Researcher: One glutamate catches my eye on this target. It sits just past a loop, beside a mostly greasy helical patch, and it is the only acidic side chain in the site. Which protein is this, and what are we docking against it?

Modeller: The target is a bacterial DUF6985 domain-containing protein, and the binder is a nanobody. Residues are numbered sequentially along each chain.

Target sequence: MINELNISIWERAFLLPVEYDCYDDEVITDAQKSAVKMLAMHPEWIVSAKEQVERFCREEVLVDSENNKKDNIFSYIKPDYLFVKRDDHPRVAIMCKYRYDIEHGLAVVFSADGNISVGPQDIIL

Starting binder sequence: QVQLQESGGGLVQPGGSLRLSCIASGRTSSILLVGWFRQVPGKERTFVSGIDWDDGDSYYVNSVKGRFTISRDRAKNTVYLQMNSLKPEDTAVYYCAAVLHRSPYRYWGQGTQVTVSS

This is the structural model for those sequences.
Amino acid sequence: MINELNISIWERAFLLPVEYDCYDDEVITDAQKSAVKMLAMHPEWIVSAKEQVERFCREEVLVDSENNKKDNIFSYIKPDYLFVKRDDHPRVAIMCKYRYDIEHGLAVVFSADGNISVGPQDIIL
Amino acid sequence: QVQLQESGGGLVQPGGSLRLSCIASGRTSSILLVGWFRQVPGKERTFVSGIDWDDGDSYYVNSVKGRFTISRDRAKNTVYLQMNSLKPEDTAVYYCAAVLHRSPYRYWGQGTQVTVSS
């Protein structure tokens, strides 16, 4: 069972803990384990997600850029941990702190087939 | 660092079988996952099957489920892909890939050609 994963996110290496969505007296499902392993085997999914994340954040970043000369994605997004949803269609998300929405954060969600969704963390909780 | 070497490719008729091997050398104690990808000329490499090095848990893309079986022999540092009921659309260069505990990179072998043709 994978409890930490060393991954490259947009050319920077992270060691992130893995949190599995699981009730207290239940075991992690095979689907949850598979979802984590699929992400580990597909670093290109994370690379390709960058543009979608940048589009999601675009309005706030453009407004702020006059006052903050940096265009580095890590100035407004901080990867925090991986979250693995427990359901019939297992998904794994990079859960991030997000400068422009501290309350809801940001999630980059990957399905086992490589489909990508970006939004506030609510989209996977 | 780990090195991977594939073997077992060849020419086979539709409905036939092949067994691919992938031998790992170097820092094999750090292996987390090993898998097979395949590539048709002009397209990107696509995932086929993977196996957890420690517990042997395996997973497959839908198009090969029931036809392909991945396995590993940790004593020989080898992963196998048994390919049954082969179809012309399985024709590709098959690559072994490994992910290590201590590296964010995916390591590749050199590839082995599989051709399914009547």

The glutamate is the target's Glu44. In the starting model, the binder's Arg106, in CDR3, forms a salt bridge with it, hydrogen-bonds to the backbone of the target's Met41 and lies against Pro43. Nearby, the binder's Leu33 (CDR1), Phe37 and Phe47 (framework), Tyr59 (CDR2) and Val99 (CDR3) cover the helix around Lys37, Met38 and Met41, while Asp52 (CDR2) pairs with Lys37. Farther along, Pro104 (CDR3) rests on a strand at Asn6, Ile7 and Ser8, and on Ala13. All of this, structures and effects alike, is a model's prediction, with no experiment behind it.

Researcher: Start at the glutamate. What happens with p.Arg106Lys, which keeps the positive charge, together with p.Val34His in CDR1?

Modeller: With p.Arg106Lys and p.Val34His, the modelled interface deteriorates. Val34 only grazes Met41 to begin with, but Arg106 holds Met41, Pro43 and Glu44. The mutant has no settled placement on the target, so no new contacts can be read. Lysine has the charge but not arginine's broad, multi-bonding head, which may matter here; the pairing leaves that open.

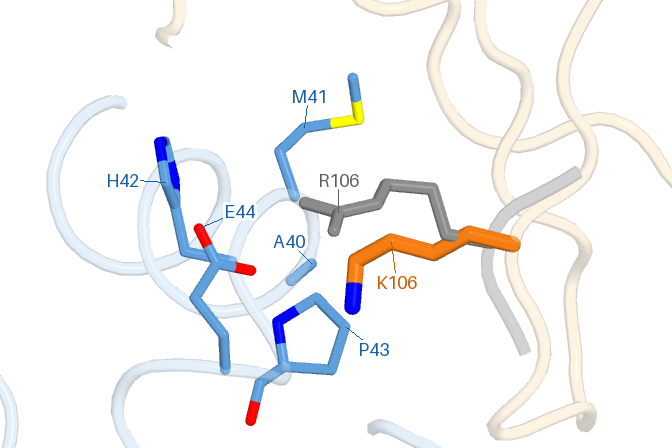
Close-up of p.Arg106Lys laid onto the earlier design's pose, with the old side chain gray, the new one orange and the target's Ala40, Met41, His42, Pro43 and Glu44 blue. In every panel, a dashed line is a polar contact in that particular model; the text follows the consensus of the predictions, so the two can differ.

Researcher: Now p.Leu33Asn in CDR1 with p.Pro104Val in CDR3?

Modeller: The modelled interface deteriorates again with p.Leu33Asn and p.Pro104Val, and the starting design remains the incumbent. Leu33 lies over the target's Lys37 and Met41, and Pro104 covers Asn6, Ile7, Ser8 and Ala13. The mutant's placement is uncertain. Polar asparagine is probably a poor partner for Met41, though the blame can't be divided between the two edits.

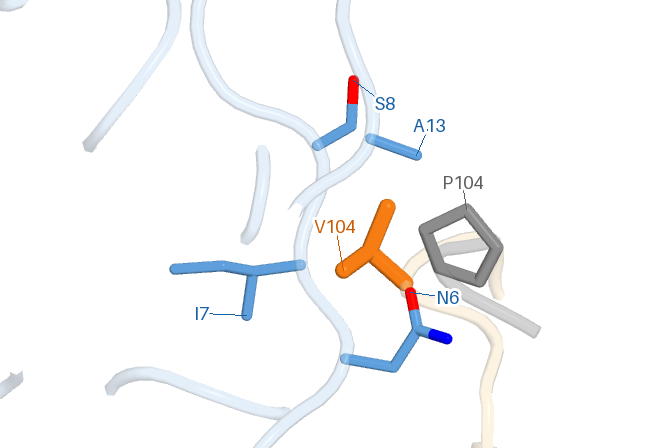
Close-up of p.Pro104Val laid onto the earlier design's pose, near the target's Asn6, Ile7, Ser8 and Ala13.

Researcher: And p.Arg102Ala on its own, also in CDR3?

Modeller: For p.Arg102Ala, the modelled interface improves by a large margin, so Ala102 is carried forward. The contacts don't say why: arginine and alanine alike make only slight contact with the target's Asn6. What the mutant does show is that a long charged side chain isn't needed here.

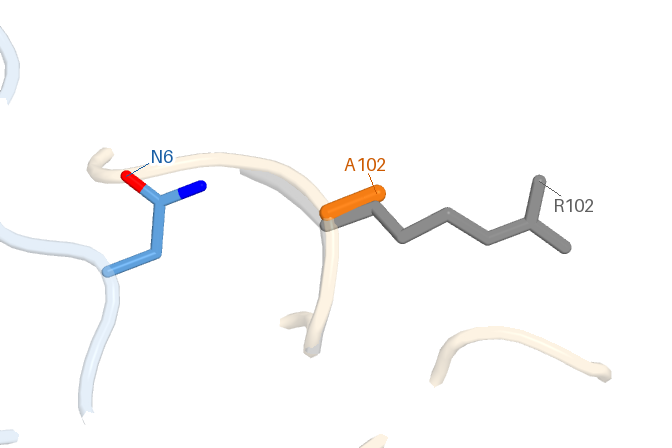
Close-up of p.Arg102Ala beside the target's Asn6.

Researcher: With Ala102 in the incumbent, try p.Leu33Tyr in CDR1 and p.Ser103Val in CDR3.

Modeller: Together, p.Leu33Tyr and p.Ser103Val make the modelled interface deteriorate severely. Leu33 has its place over Lys37 and Met41, while Ser103 merely brushes Asn6. The mutant finds no reliable pose. Tyrosine is larger than leucine and may not fit the same space, but p.Ser103Val could contribute too.

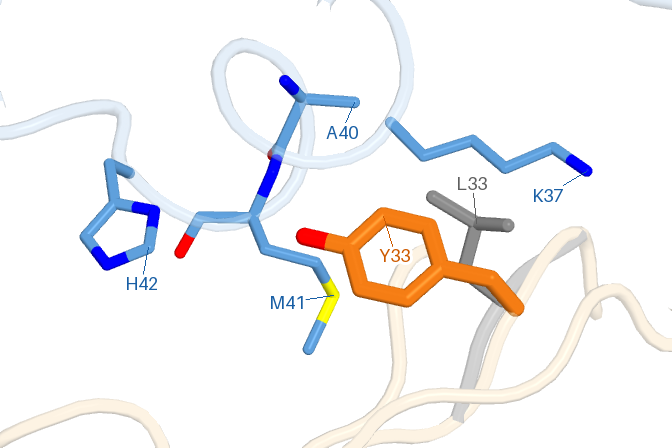
Close-up of p.Leu33Tyr laid onto the earlier design's pose, near the target's Lys37, Ala40, Met41 and His42.

Researcher: Back to position 106, with an aromatic: p.Arg106Tyr, plus p.Gly35Asp in CDR1?

Modeller: p.Arg106Tyr with p.Gly35Asp is another large loss: the modelled interface deteriorates far below the incumbent. Tyrosine has no positive charge to offer Glu44, and that is a likely part of the trouble. Gly35, which lightly meets Met41, changes as well, and the mutant has no dependable pose from which to separate the effects.

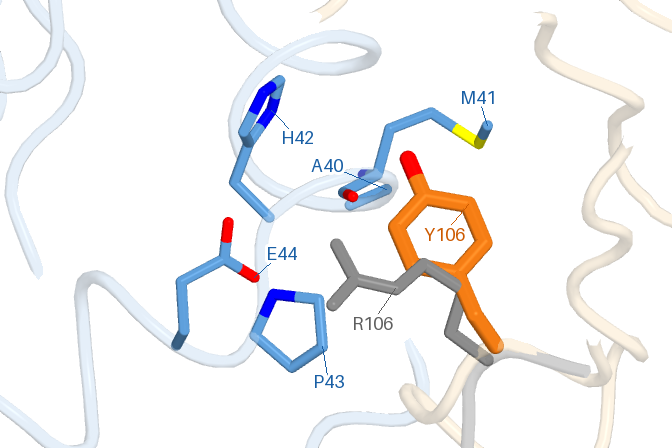
Close-up of p.Arg106Tyr laid onto the earlier design's pose, near the target's Ala40, Met41, His42, Pro43 and Glu44.

Researcher: What about two CDR3 edits, p.Ala102Thr and p.Pro104Tyr?

Modeller: Under p.Ala102Thr and p.Pro104Tyr, the modelled interface deteriorates, so the incumbent stands. Contact isn't what is missing. Tyr104 covers Asn6, Ile7 and Ser8 as Pro104 does, and adds Ala13; Thr102 still only skims Asn6. The contacts leave the loss unexplained, and show that more touching needn't mean a better prediction.

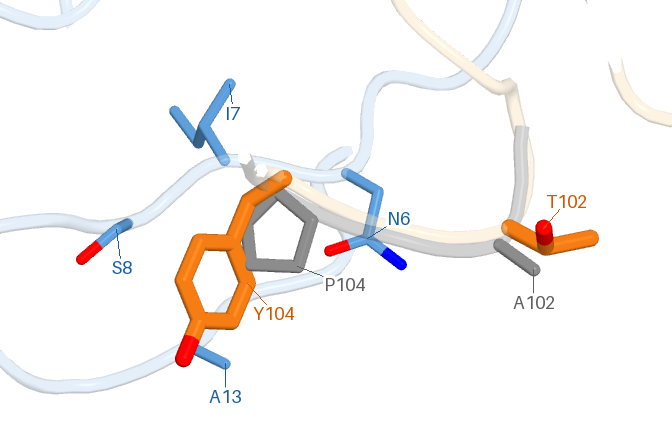
Close-up of p.Pro104Tyr and p.Ala102Thr near the target's Asn6, Ile7, Ser8 and Ala13.

Researcher: Suppose the arginine moves into CDR1, with p.Gly35Arg and p.Arg106Ser?

Modeller: The modelled interface deteriorates greatly with p.Gly35Arg and p.Arg106Ser. Arg35 does hydrogen-bond to the backbone of the target's Ala40 and lie against Met41. Ser106, however, gives up Met41, Pro43 and Glu44 and comes only slightly near Asn6, and the whole binder adopts a different pose. Short, uncharged serine can't replace the salt bridge, and Arg35 doesn't restore it.

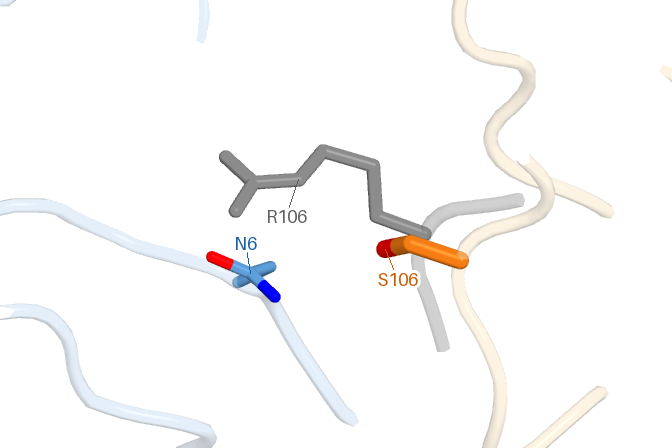
Close-up of p.Arg106Ser near the target's Asn6, with the old binder laid onto the new pose.

Researcher: Over to CDR2: p.Tyr59Ser, alongside p.His101Glu in CDR3?

Modeller: With p.Tyr59Ser and p.His101Glu, the modelled interface deteriorates. Tyr59 lies across Lys37 and Met38, whereas Ser59 has no lasting contact with the target. Residue 101 makes slight contact with Asn6 in either form. Serine is probably too small to cover the helix, although p.His101Glu may share the blame.

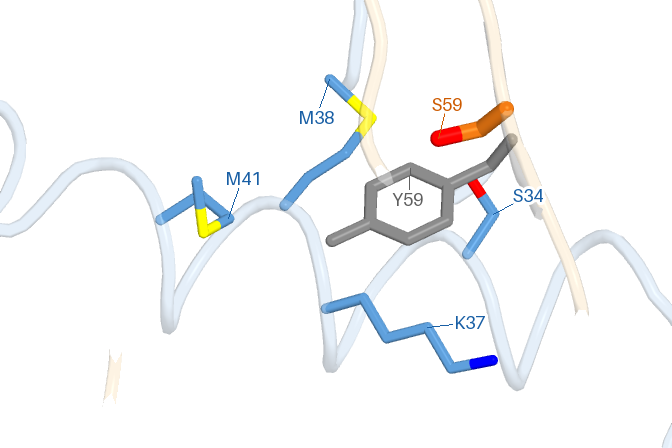
Close-up of p.Tyr59Ser near the target's Ser34, Lys37, Met38 and Met41.

Researcher: Does valine at 104 fare differently beside another partner, p.Ser103Gln?

Modeller: No: p.Pro104Val with p.Ser103Gln makes the modelled interface deteriorate by a wide margin. Yet Val104 keeps Pro104's contacts with Asn6, Ile7 and Ser8, Gln103 touches Asn6 as lightly as Ser103 does, and His101 even gains a hydrogen bond from its backbone to Asn6. Nothing in those contacts accounts for the drop.

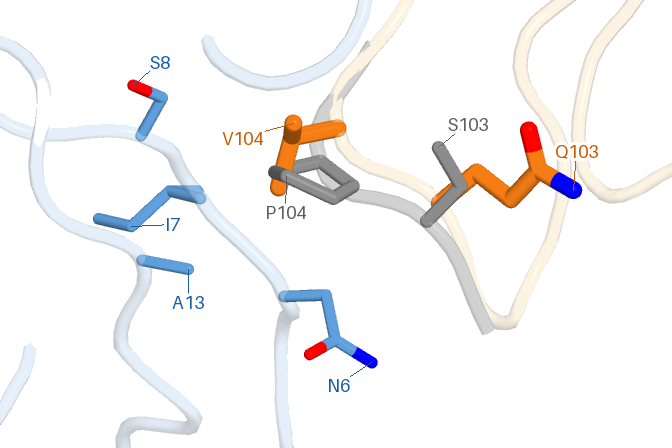
Close-up of p.Pro104Val and p.Ser103Gln near the target's Asn6, Ile7, Ser8 and Ala13.

Researcher: Then go smaller at both ends of the loop: p.Pro104Ala and p.Arg106Thr?

Modeller: Here too the modelled interface deteriorates heavily: p.Pro104Ala and p.Arg106Thr leave the mutant without a trustworthy pose. The incumbent relies on Arg106 at Met41, Pro43 and Glu44, and uncharged threonine can't form that salt bridge. This is the likelier weakness, but p.Pro104Ala isn't cleared by this result.

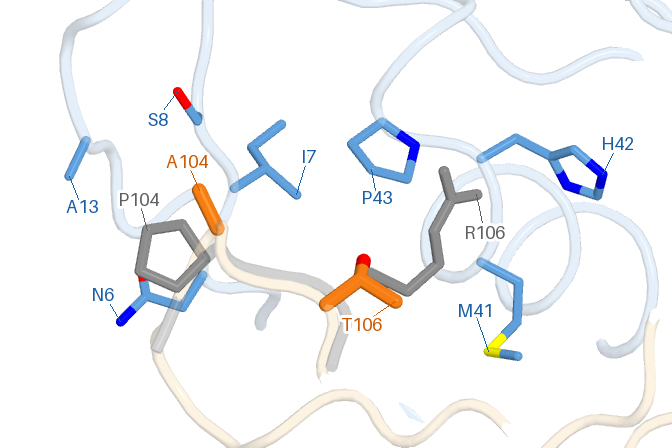
Close-up of p.Pro104Ala and p.Arg106Thr laid onto the earlier design's pose, near the target's Asn6, Ile7, Ser8, Ala13, Met41, His42 and Pro43.

Researcher: Keep Arg106, then, and combine p.Pro104Ala with p.Ala97Arg, at the start of CDR3?

Modeller: With p.Ala97Arg and p.Pro104Ala, the modelled interface improves, and both edits join the incumbent. Ala97 barely reaches Met41; Arg97 takes over the salt bridge with Glu44 and the hydrogen bond to Met41's backbone, and lies on Pro43. Arg106 turns to the backbones of Asn6 and Ala40. Ala104 covers Asn6, Ile7, Ser8 and Ala13, with a backbone hydrogen bond to Asn6. A second arginine probably helps by sharing the work, but the edits aren't tested apart.

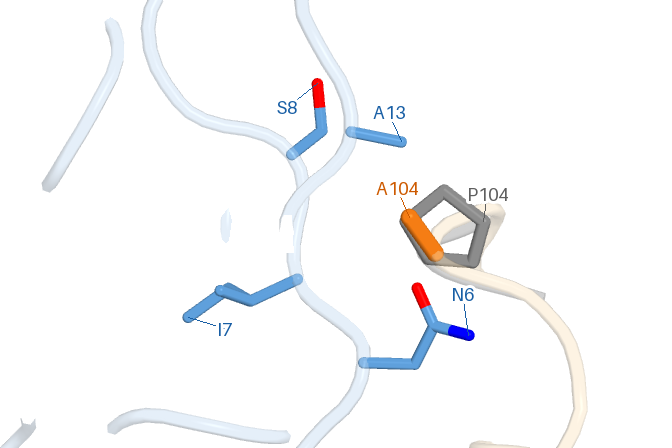
Close-up of p.Pro104Ala near the target's Asn6, Ile7, Ser8 and Ala13.

Researcher: Now that Arg97 holds Glu44, is Arg106 dispensable? Try p.Arg106Ala alone.

Modeller: p.Arg106Ala makes the modelled interface deteriorate by a large amount. Ala106 loses the hydrogen bonds to Asn6 and Ala40 and keeps only a trace of contact with Pro43. Other contacts go too: Leu32 (CDR1) leaves Ile2, Arg97 leaves Pro43 and Val99 leaves Ala40. Since this edit stands alone, the loss belongs to it; alanine is probably too small to fill the position.

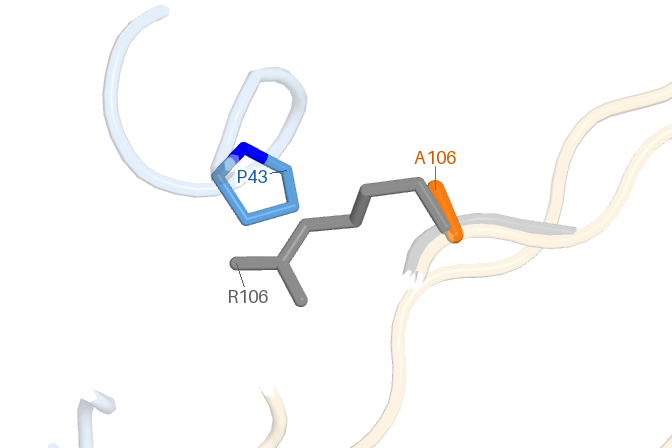
Close-up of p.Arg106Ala near the target's Pro43, with the old binder laid onto the new pose.

Researcher: What do positive charges do at the strand, with p.Ser103Arg and p.Ala104Lys?

Modeller: Adding p.Ser103Arg and p.Ala104Lys makes the modelled interface deteriorate sharply, with no firm placement for the mutant. Ala104 sits snugly over Asn6, Ile7, Ser8 and Ala13, while Ser103 has little contact. A long, charged lysine likely suits Ile7 and Ala13 badly, though the two edits can't be told apart.

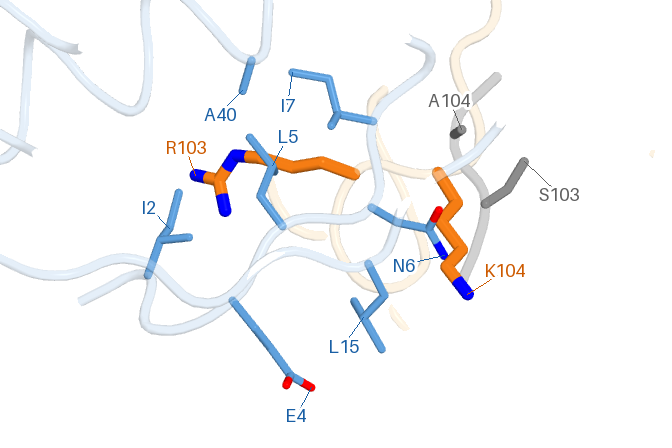
Close-up of p.Ser103Arg and p.Ala104Lys laid onto the earlier design's pose, near the target's Ile2, Glu4, Leu5, Asn6, Ile7, Leu15 and Ala40.

Researcher: And a single charge one step earlier in CDR3, p.His101Arg?

Modeller: The modelled interface deteriorates by a large margin for p.His101Arg as well. His101 brushes Asn6, but Arg101 forms a salt bridge with the target's Asp80 and lies against Tyr81, with the target's like-charged Lys97 close by. The binder's pose changes. The new charge pairing may favor this other placement, at the expense of the original one.

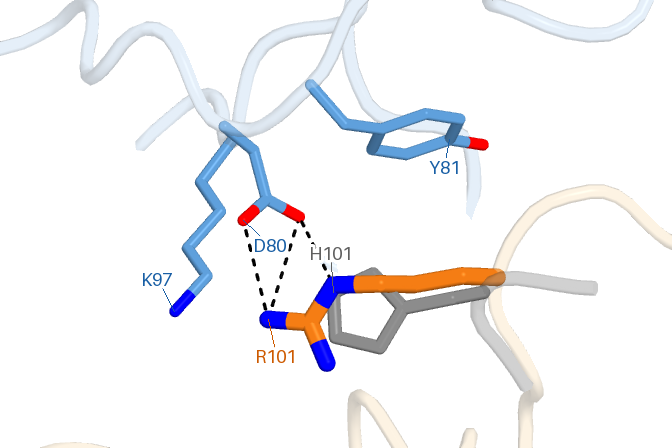
Close-up of p.His101Arg near the target's Asp80, Tyr81 and Lys97, with the old binder laid onto the new pose.

Researcher: Return to two familiar positions: p.Tyr59Leu in CDR2 with p.Arg106Thr in CDR3?

Modeller: p.Tyr59Leu and p.Arg106Thr together give a gain: the modelled interface improves, and both are carried forward. Leu59 keeps Lys37 and Met38 and adds Ser34. Thr106 gives up Arg106's hydrogen bonds but still rests on Pro43. Greasy leucine suits Met38, which may help offset that loss; how much each edit contributes is unknown.

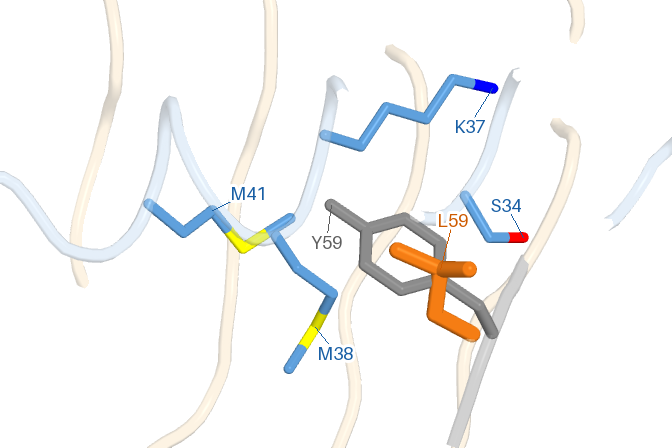
Close-up of p.Tyr59Leu near the target's Ser34, Lys37, Met38 and Met41.

Researcher: Where does that leave the incumbent against the starting design?

Modeller: It is the best design overall, with a predicted interface far better than the start's and a confident pose. It carries p.Tyr59Leu, p.Ala97Arg, p.Arg102Ala, p.Pro104Ala and p.Arg106Thr.

Final binder sequence: QVQLQESGGGLVQPGGSLRLSCIASGRTSSILLVGWFRQVPGKERTFVSGIDWDDGDSLYVNSVKGRFTISRDRAKNTVYLQMNSLKPEDTAVYYCRAVLHASAYTYWGQGTQVTVSS

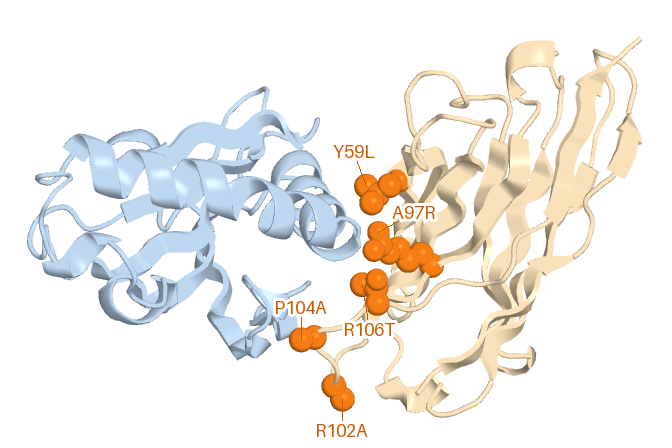
The whole final complex, with the target pale blue, the binder pale orange and the side chains that differ from the start shown as orange spheres.

Researcher: So what does this target want from a binder?

Modeller: The predictions favor an arginine for Glu44, Pro43 and the backbone of Met41, supplied from position 97 in the final design. With Arg97 present, threonine is tolerated at 106 beside Leu59, but alanine alone is not. Before Arg97 arrives, every replacement of Arg106 loses, always alongside another edit.

Over the helix, they favor greasy cover: Leu33 on Lys37 and Met41, Leu59 on Ser34, Lys37 and Met38, and Phe37, Phe47 and Val99 around Met41. Asparagine and tyrosine at 33, and serine at 59, all appear in losing pairs. Asp52 answers Lys37's charge throughout, though it is never varied.

Against the strand, small Ala104 works alongside Arg97, while valine, tyrosine and lysine there lose in company. Alanine at 102 clearly beats arginine, for reasons the contacts don't reveal. Avoid arginine at 101, which shifts the pose. Be wary of changing Gly35 or Ser103 too, although neither is tested alone.